# Reading a nanobody interface on a cupin domain, one substitution at a time

## The starting design and how it sits

The target is the cupin domain of an (S)-ureidoglycine aminohydrolase from Actinomycetota. Its sequence may be one domain of a larger protein.

Target sequence: MSTEQTVLDAEALDAGYKPFLVEGAETGELSELIGRAGVRAGVFRVQPREYPDRTPVPYLFETDEYIWVIEGEVHIESKTGQRTVLRAGDSAYFRQGSESTWTFHAPFRKFSVEIETEEAGA

The binder is a nanobody, a single antibody domain that recognizes its target mostly through three loops, CDR1, CDR2 and CDR3.

Starting design: EVQLVESGGGLVQAGESLRLSCAASGSTDDGFSAGWYRQPPGKQREGVAAINSNDGTDYAESVKGRFAISKANAKNTVYLQMNSLRPEDTAVYYCKVYLGKPRYWGQGTQVTVSS

Backbone model:
């Protein structure tokens, strides 16, 4: 069984990145910590790739999500047209059910904690 | 759209074992993560076990040492081995598979543990 703690050092972080798919298309990669069922946490990244990184990605939050931007920036447009830019050092919270379009400016990295809520489970 | 099918539930006596399976239809996933949840009669759904894309695992305290989660990536399948079952483990058991953004619940499989 796992211990009461897990450390994701730089080498483990790099080795752990797996494709993150949105509706079948890779939009970035996620390197996960382990956590309780209902919680997913780790570092999400978008790297410069053959295709432009600045392609808008529609996203429906299926959980509450807290983020801290580690590197780069992302431009977010809400369903109502409200625009926000998050840059390295910024933190944000997104309530389950919110919809937005995300445009990443690679290289980009954020730490995220996704938490299943009773609103999702009910 | 991915569909999840749980199987392996049934009626057993306290102290016995069951093995649940959850198969995801859809694309291959070399690093998917998954969780098992349960909903006891008249209660909220609760998390039971999780396995991440790097095979790290975590368990609810009520099942630690008795249940074991595992997966077979090539089969898009996650398993829950349930040993030393107790009447309080009676619930509908659901799996959830994380294929990136899409998160799907299966329809559930009933586990009933009689004393």
């Amino acid at each position: 069984m796992s211990t009461e703690q897990t450390v994701l050092d730089a080498e483990a972080l790099d080795a752990g990145y797996k494709p993150f798919l949105v509706e079948g298309a890779e939009t970035g990669e996620l390197s996960e910590l382990i956590g309780r069922a209902g919680v997913r946490a780790g570092v999400f990244r978008v790297q410069p790739r053959e295709y432009p990184d600045r392609t808008p990605v529609p996203y429906l939050f299926e959980t509450d999500e807290y983020i801290w931007v580690i590197e780069g920036e992302v431009h977010i447009e809400s369903k109502t047209g409200q625009r926000t830019v998050l840059r390295a050092g910024d933190s944000a919270y997104f309530r389950q059910g919110s919809e937005s379009t995300w445009t990443f400016h690679a290289p980009f990295r954020k730490f995220s904690v996704e938490i299943e809520t009773e609103e999702a489970g009910a | 759209e991915v569909q999840l099918v749980e199987s392996g539930g049934g009626l057993v006596q306290a102290g016995e074992s069951l093995r649940l399976s959850c198969a995801a239809s859809g694309s291959t996933d070399d690093g998917f993560s998954a969780g098992w949840y349960r909903q006891p009669p008249g209660k909220q759904r609760e998390g039971v076990a999780a396995i991440n894309s790097n095979d790290g695992t975590d368990y609810a305290e009520s099942v630690k040492g008795r249940f074991a989660i595992s997966k077979a990536n090539a089969k898009n399948t996650v398993y829950l081995q349930m040993n030393s079952l107790r009447p309080e483990d009676t619930a509908v058991y659901y799996c959830k598979v994380y294929l990136g953004k899409p998160r799907y619940w299966g329809q559930g499989t009933q586990v009933t543990v009689s004393s």

Residues are numbered sequentially along each chain as shown, not by an antibody scheme. Every structure here, and every gain, loss or tie in binding, is a computed estimate, not a laboratory measurement.

In the starting model, CDR2 lies along the target's loop from I34 to A37. Binder D58 rests on I34, G35 and R36, A50 sits against A37, and N52 lies against E32 and I34. Binder S33 in CDR1 and S53 in CDR2 both hydrogen-bond to target E32. CDR3 covers a mixed surface: K101 lies among F20, V22, Y59 and L60, Y98 rests on R40, and K96 forms a salt bridge with E116. From the framework, Y37 reaches A37, G38 and E116.

Each design below is compared with the parent, meaning the best design so far. Substitutions carry forward only when a design replaces its parent.

## Where CDR2 and CDR3 meet the target

The first design combines N52F in CDR2 with R103N in CDR3. It is predicted to be a much looser binder than the parent, which stays in place. In the parent, N52 lies against target E32 and I34, while R103 pairs with E114, sits near the like charge of R40 and hydrogen-bonds through its backbone to E62. The variant's model gives no reliable placement for either new residue. A bulky ring may fit poorly at 52, but the two changes cannot be separated.

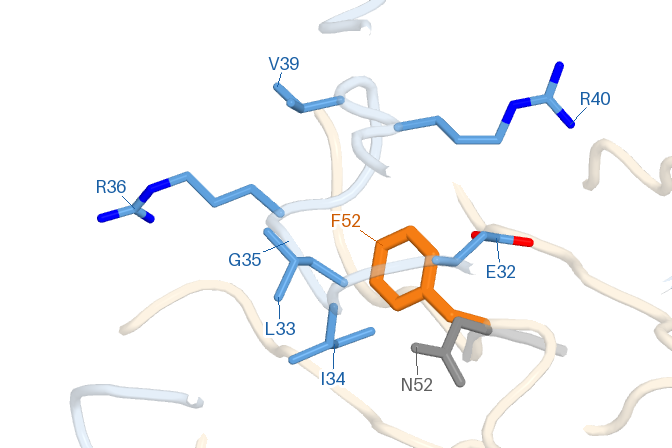
Close-up of N52F laid onto the parent's pose, with the old side chain in gray, the new one in orange and target residues, including E32, I34 and R36, in blue. In every panel, a dashed line is a polar contact in that particular model; the text follows the consensus of the predictions, so the two can differ.

The next design pairs A50K in CDR2 with G100D in CDR3. For this variant, the predicted strength of binding shrinks greatly, and the parent is kept. A50 is a small residue against target A37, and G100 offers a backbone hydrogen bond to R40. Neither replacement has a pose that can be trusted. A long, charged lysine is a plausible misfit beside a small alanine, though G100D may share the blame.

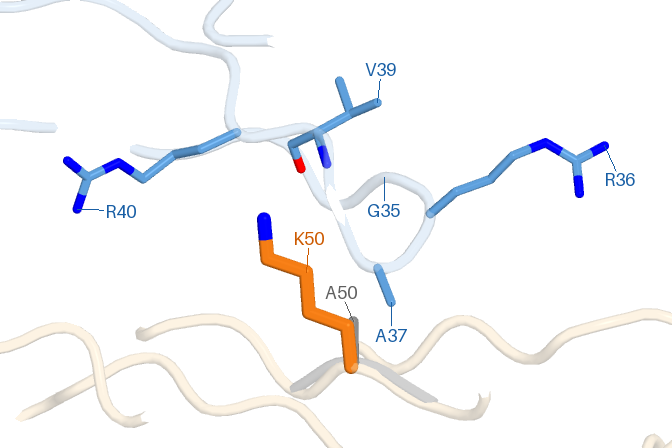
Close-up of A50K laid onto the parent's pose, with target residues G35, R36, A37, V39 and R40.

## Around target E32

S33R changes a single CDR1 residue. If it were made, binding would probably be badly compromised, so the parent remains. S33 hydrogen-bonds to target E32. Arginine's positive charge might look like a good partner for that acid, yet the model finds no dependable position for it. Its much greater size is a likely reason.

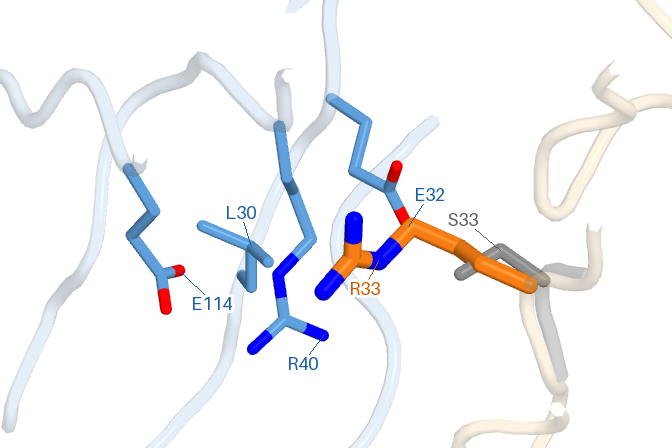
Close-up of S33R laid onto the parent's pose, with target residues L30, E32, R40 and E114.

S33V tries a compact, nonpolar side chain at the same position. The variant is likely a far looser binder than the parent, by prediction, and is not carried forward. Valine cannot replace serine's hydrogen bond to E32, and its own placement is uncertain. Losing polarity beside an acid probably matters here.

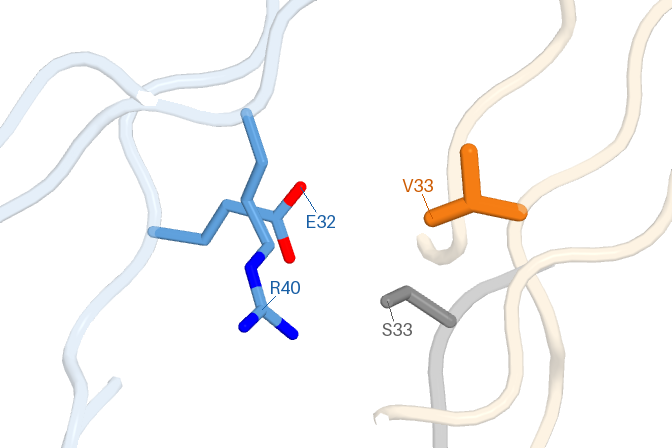
Close-up of S33V, with target residues E32 and R40.

N52D moves back to CDR2 and exchanges an amide for an acid of similar size. For this variant, the strength of binding is predicted to shrink sharply, and the parent stays. N52 lies against E32 and I34, while D52 has no settled pose. The likely problem is charge: a second acid now sits near E32.

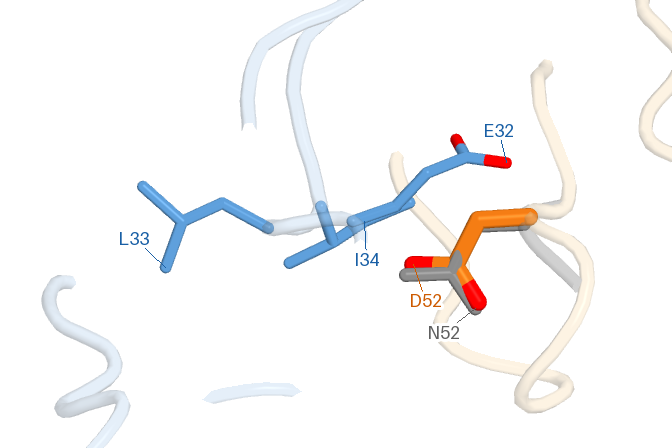
Close-up of N52D laid onto the parent's pose, with target residues E32, L33 and I34.

The next design joins S33L in CDR1 to Y59H in CDR2. If both were made, binding would probably be severely compromised, and the parent is retained. S33 supplies the hydrogen bond to E32, and Y59 rests on target M1 at the edge of the interface. Both new residues are poorly placed in the model. Leucine, like valine, brings no polar group to E32, but this pair alone cannot show how much Y59H contributes.

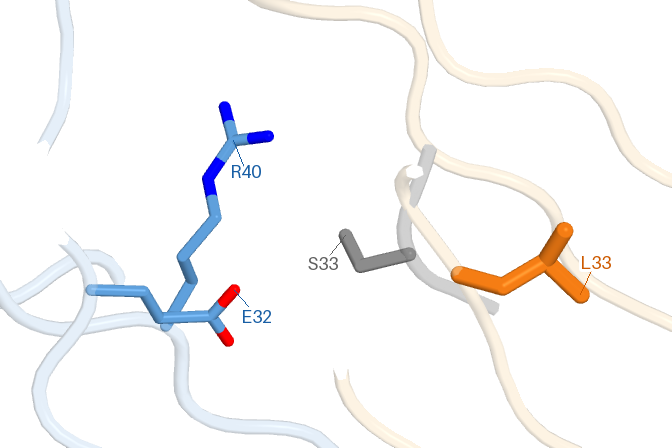
Close-up of S33L, with target residues E32 and R40.

## The tip of CDR3

R103Q replaces a charged CDR3 residue with a neutral one. The variant is likely a much looser binder than the parent, according to the model, and the parent stands. R103 pairs with target E114 and hydrogen-bonds through its backbone to E62, but it also sits near the like charge of R40. Q103 has no well-defined pose. Removing the charge gives up an attraction and a repulsion together, so these contacts do not explain the size of the loss.

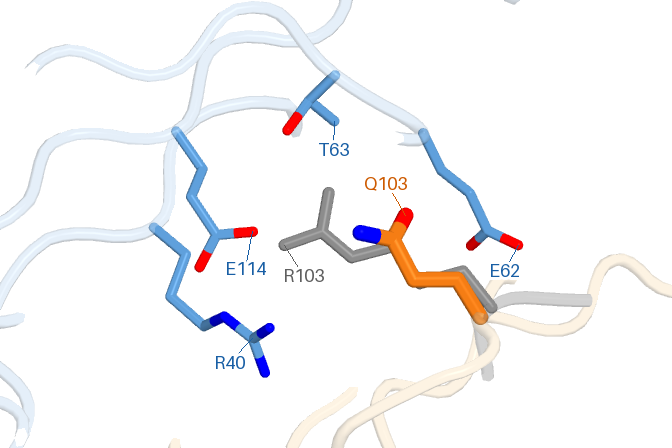
Close-up of R103Q laid onto the parent's pose, with target residues R40, E62, T63 and E114.

G100N adds a polar side chain where CDR3 had none. For this variant, the predicted strength of binding persists at about the parent's level, and the substitution is not carried forward. The backbone hydrogen bond from G100 to R40 disappears, while N100 rests on F20. Nearby, K101 gains a salt bridge with E114 but comes close to the like charge of R40. These gains and losses may roughly cancel.

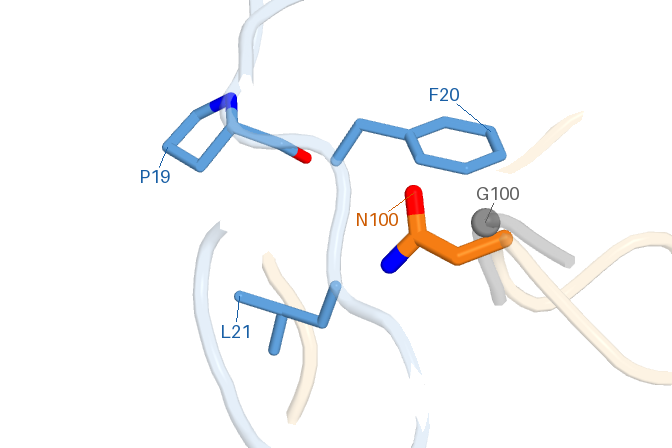
Close-up of G100N, with target residues P19, F20 and L21.

## CDR2 beside E32, and CDR3 from 99 to 103

N52Y puts a large aromatic residue, this time with a hydroxyl group, at position 52. If it were made, binding would probably be heavily compromised, so the parent continues. The smaller N52 lies against E32 and I34, whereas Y52 cannot be placed with confidence. Because this substitution stands alone, it suggests that a large ring is itself unwelcome here.

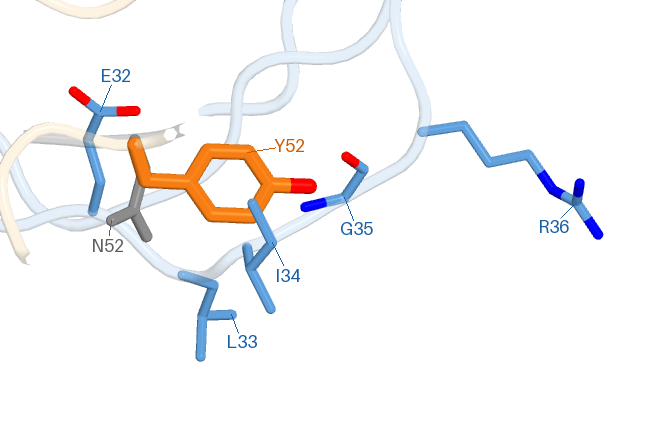
Close-up of N52Y laid onto the parent's pose, with target residues E32, L33, I34, G35 and R36.

The next design carries L99Y and R103S, both in CDR3. It is likely a tighter binder than the parent, by prediction, and becomes the new parent with both substitutions. L99 makes only slight contact with target L21; Y99 lies against it and adds a hydrogen bond between the two backbones. S103 gives up the salt bridge with E114 but keeps the backbone hydrogen bond to E62 and adds another to that residue. K101 shifts too, losing V22 while gaining a salt bridge with E65 and a backbone hydrogen bond with E23, though it now sits near R40. The broader contact with L21 may help, but the two substitutions share the credit.

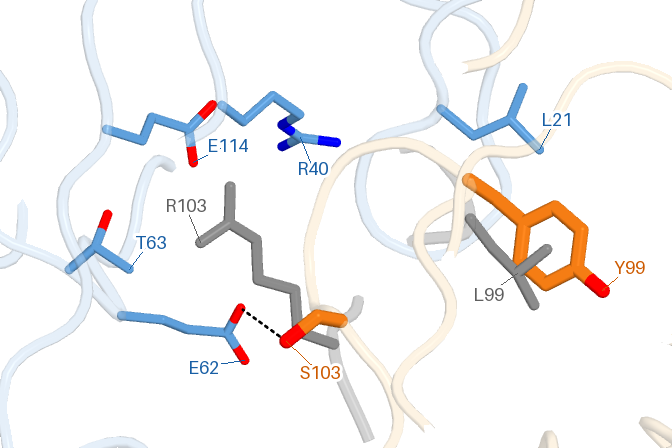
Close-up of L99Y and R103S, with target residues L21, R40, E62, T63 and E114.

## The rim: CDR1 and the end of CDR3

G31N gives CDR1 a polar side chain in place of glycine. For this variant, the strength of binding is predicted to grow, and N31 joins the parent. G31 has no lasting contact with the target, while N31 lies against K18. The simplest inference is that a modest polar side chain uses surface that glycine leaves empty.

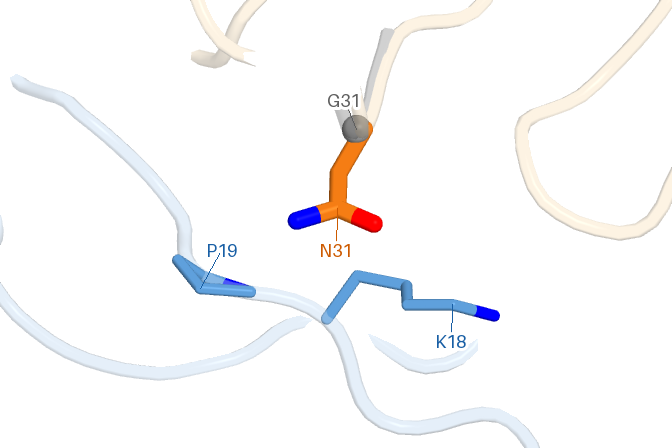
Close-up of G31N, with target residues K18 and P19.

The next design combines Y59H in CDR2 with P102S in CDR3. If both were made, binding would probably be improved, and both enter the parent. In this parent, Y59 no longer has a steady contact, and H59 has none either. P102 lies against E23, while S102 only grazes E62. Elsewhere, the N52 side chain gains a hydrogen bond to the backbone of E32. K101 regains V22 and moves away from R40, but loses its salt bridge with E114 and its backbone bond with E23. Less crowding of like charges may help, though the contacts do not settle the matter or divide the credit.

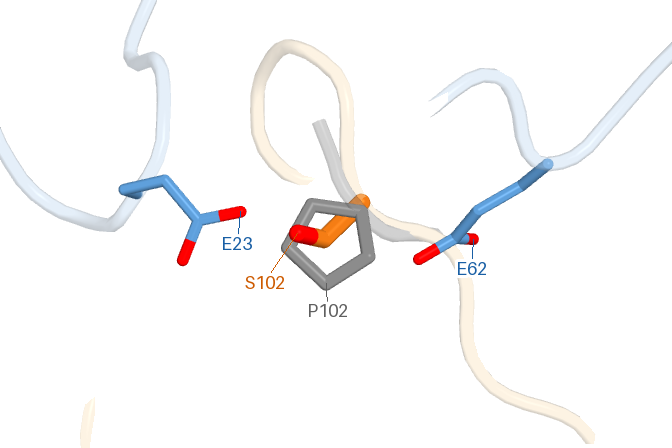
Close-up of P102S, with target residues E23 and E62.

G100I places a branched, nonpolar residue in CDR3. The variant is likely a far looser binder than the parent, the prediction says, and is dropped. G100 hydrogen-bonds through its backbone to R40, whereas I100 has no convincing pose. Asparagine at this position, tried on an earlier parent, was predicted to be neutral, so a side chain is not ruled out; isoleucine's nonpolar bulk is the likelier difficulty.

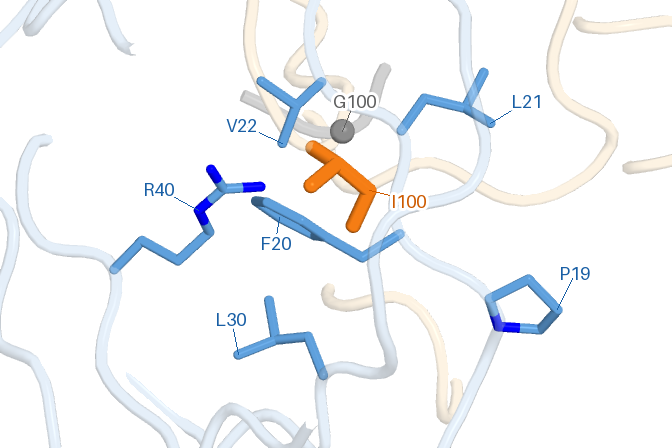
Close-up of G100I laid onto the parent's pose, with target residues P19, F20, L21, V22, L30 and R40.

## CDR2 along the I34 to R36 loop, with CDR1 alongside

G56K adds a long, charged side chain to CDR2. For this variant, the predicted strength of binding shrinks greatly, and the parent is unchanged. G56 only brushes target I34, and K56 has no reliable placement. A charged chain beside a nonpolar residue, where glycine takes up almost no room, is a plausible mismatch.

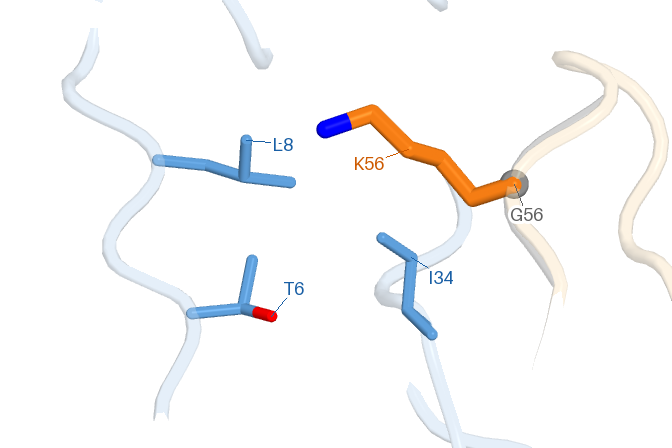
Close-up of G56K laid onto the parent's pose, with target residues T6, L8 and I34.

The next design pairs S33Y in CDR1 with Y98W in CDR3. If both were made, binding would probably be gravely compromised, and the parent holds. Here the model does show new contacts: Y33 lies against E32 and R40, and its side chain hydrogen-bonds to the backbones of R36 and V39. W98 still rests on R40 but loses the hydrogen bond Y98 makes to E116. N52 loses its bonds to the backbones of E32 and L33, while K101 gains a salt bridge with E114. The bulk of Y33 may disturb its neighbors, but Y98W could also contribute. New contacts do not guarantee a better prediction.

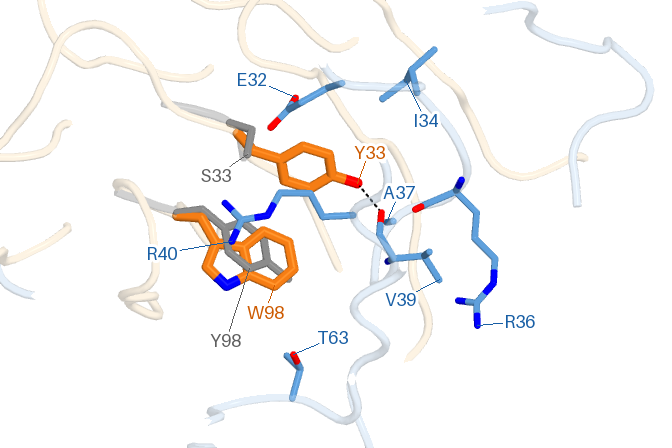
Close-up of S33Y and Y98W, with target residues E32, I34, R36, A37, V39, R40 and T63.

D29N in CDR1 comes together with S53D in CDR2. The pair likely makes a much looser binder than the parent, as modelled, and neither is kept. D29 lies against target L21, and S53 hydrogen-bonds through its backbone to E32. Neither new residue can be positioned with confidence. An added acid near E32 invites repulsion, though D29N cannot be cleared.

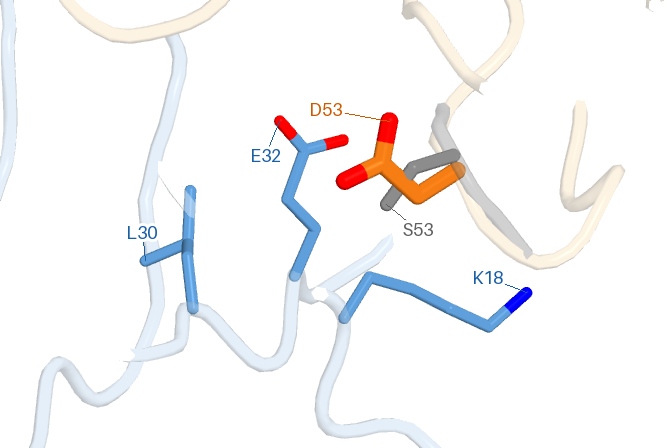
Close-up of S53D laid onto the parent's pose, with target residues K18, L30 and E32.

D58A trims a CDR2 side chain to a methyl group. For this variant, the strength of binding is predicted to shrink severely, and the parent remains. D58 lies against I34 and G35, while A58 makes only faint contact with I34, G35 and R36. Y37 also loses its contacts with E116, and N52 loses its bond to the backbone of E32. The smaller, uncharged residue probably supports this part of the interface less well.

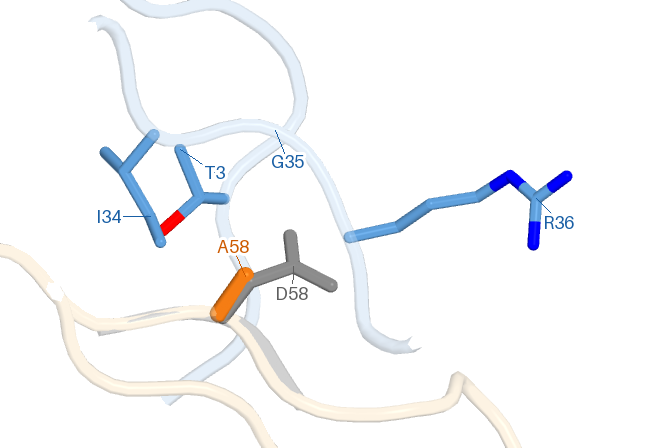
Close-up of D58A, with target residues T3, I34, G35 and R36.

## The best design

The overall best is the parent that stands after these comparisons. It carries G31N, Y59H, L99Y, P102S and R103S, and is predicted to bind far better than the starting design.

Final design: EVQLVESGGGLVQAGESLRLSCAASGSTDDNFSAGWYRQPPGKQREGVAAINSNDGTDHAESVKGRFAISKANAKNTVYLQMNSLRPEDTAVYYCKVYYGKSSYWGQGTQVTVSS

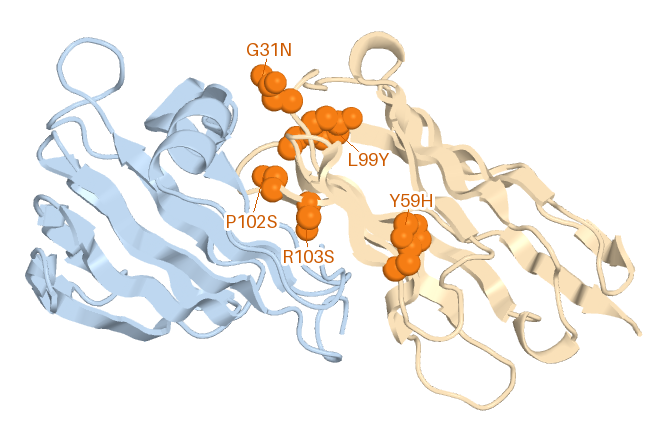
The whole final complex, with the target in pale blue, the binder in pale orange and the side chains that differ from the start as orange spheres.

## What this target wants from a binder

The predictions favor small, polar contacts around target E32. Serine is the best residue tried at binder position 33: arginine and valine each fare far worse alone, as do leucine and tyrosine in pairs. At 52, asparagine is preferred, and its side chain bonds to the backbones of E32 and L33 in the final model. Tyrosine and aspartate both fail there in single tests. Added acid near E32 looks risky, although S53D was tested only with D29N.

Along the I34 to A37 loop, the predictions favor keeping D58 and leaving G56 without a side chain. A50 suits its place beside A37, but the evidence against lysine there is shared with G100D.

In CDR3, K101 appears central: in the final model it sits among F20, V22, Y59 and F61 and forms a salt bridge with E65. K96 pairs with E116, and Y98 joins R40 to E116. K96 and K101 were never substituted, and Y98 only alongside S33Y, so their importance is inferred from contacts. Position 100 favors glycine or perhaps asparagine, not isoleucine. Position 103 is subtler: glutamine alone is predicted to hurt, yet serine works alongside L99Y, so no simple rule about charge fits.

At the rim, a modest polar residue such as N31 against K18 is favored. The benefits of Y59H and P102S remain joint. Overall, the predictions favor filling empty edges sparingly, while avoiding bulk or extra negative charge in the close-fitting region around E32.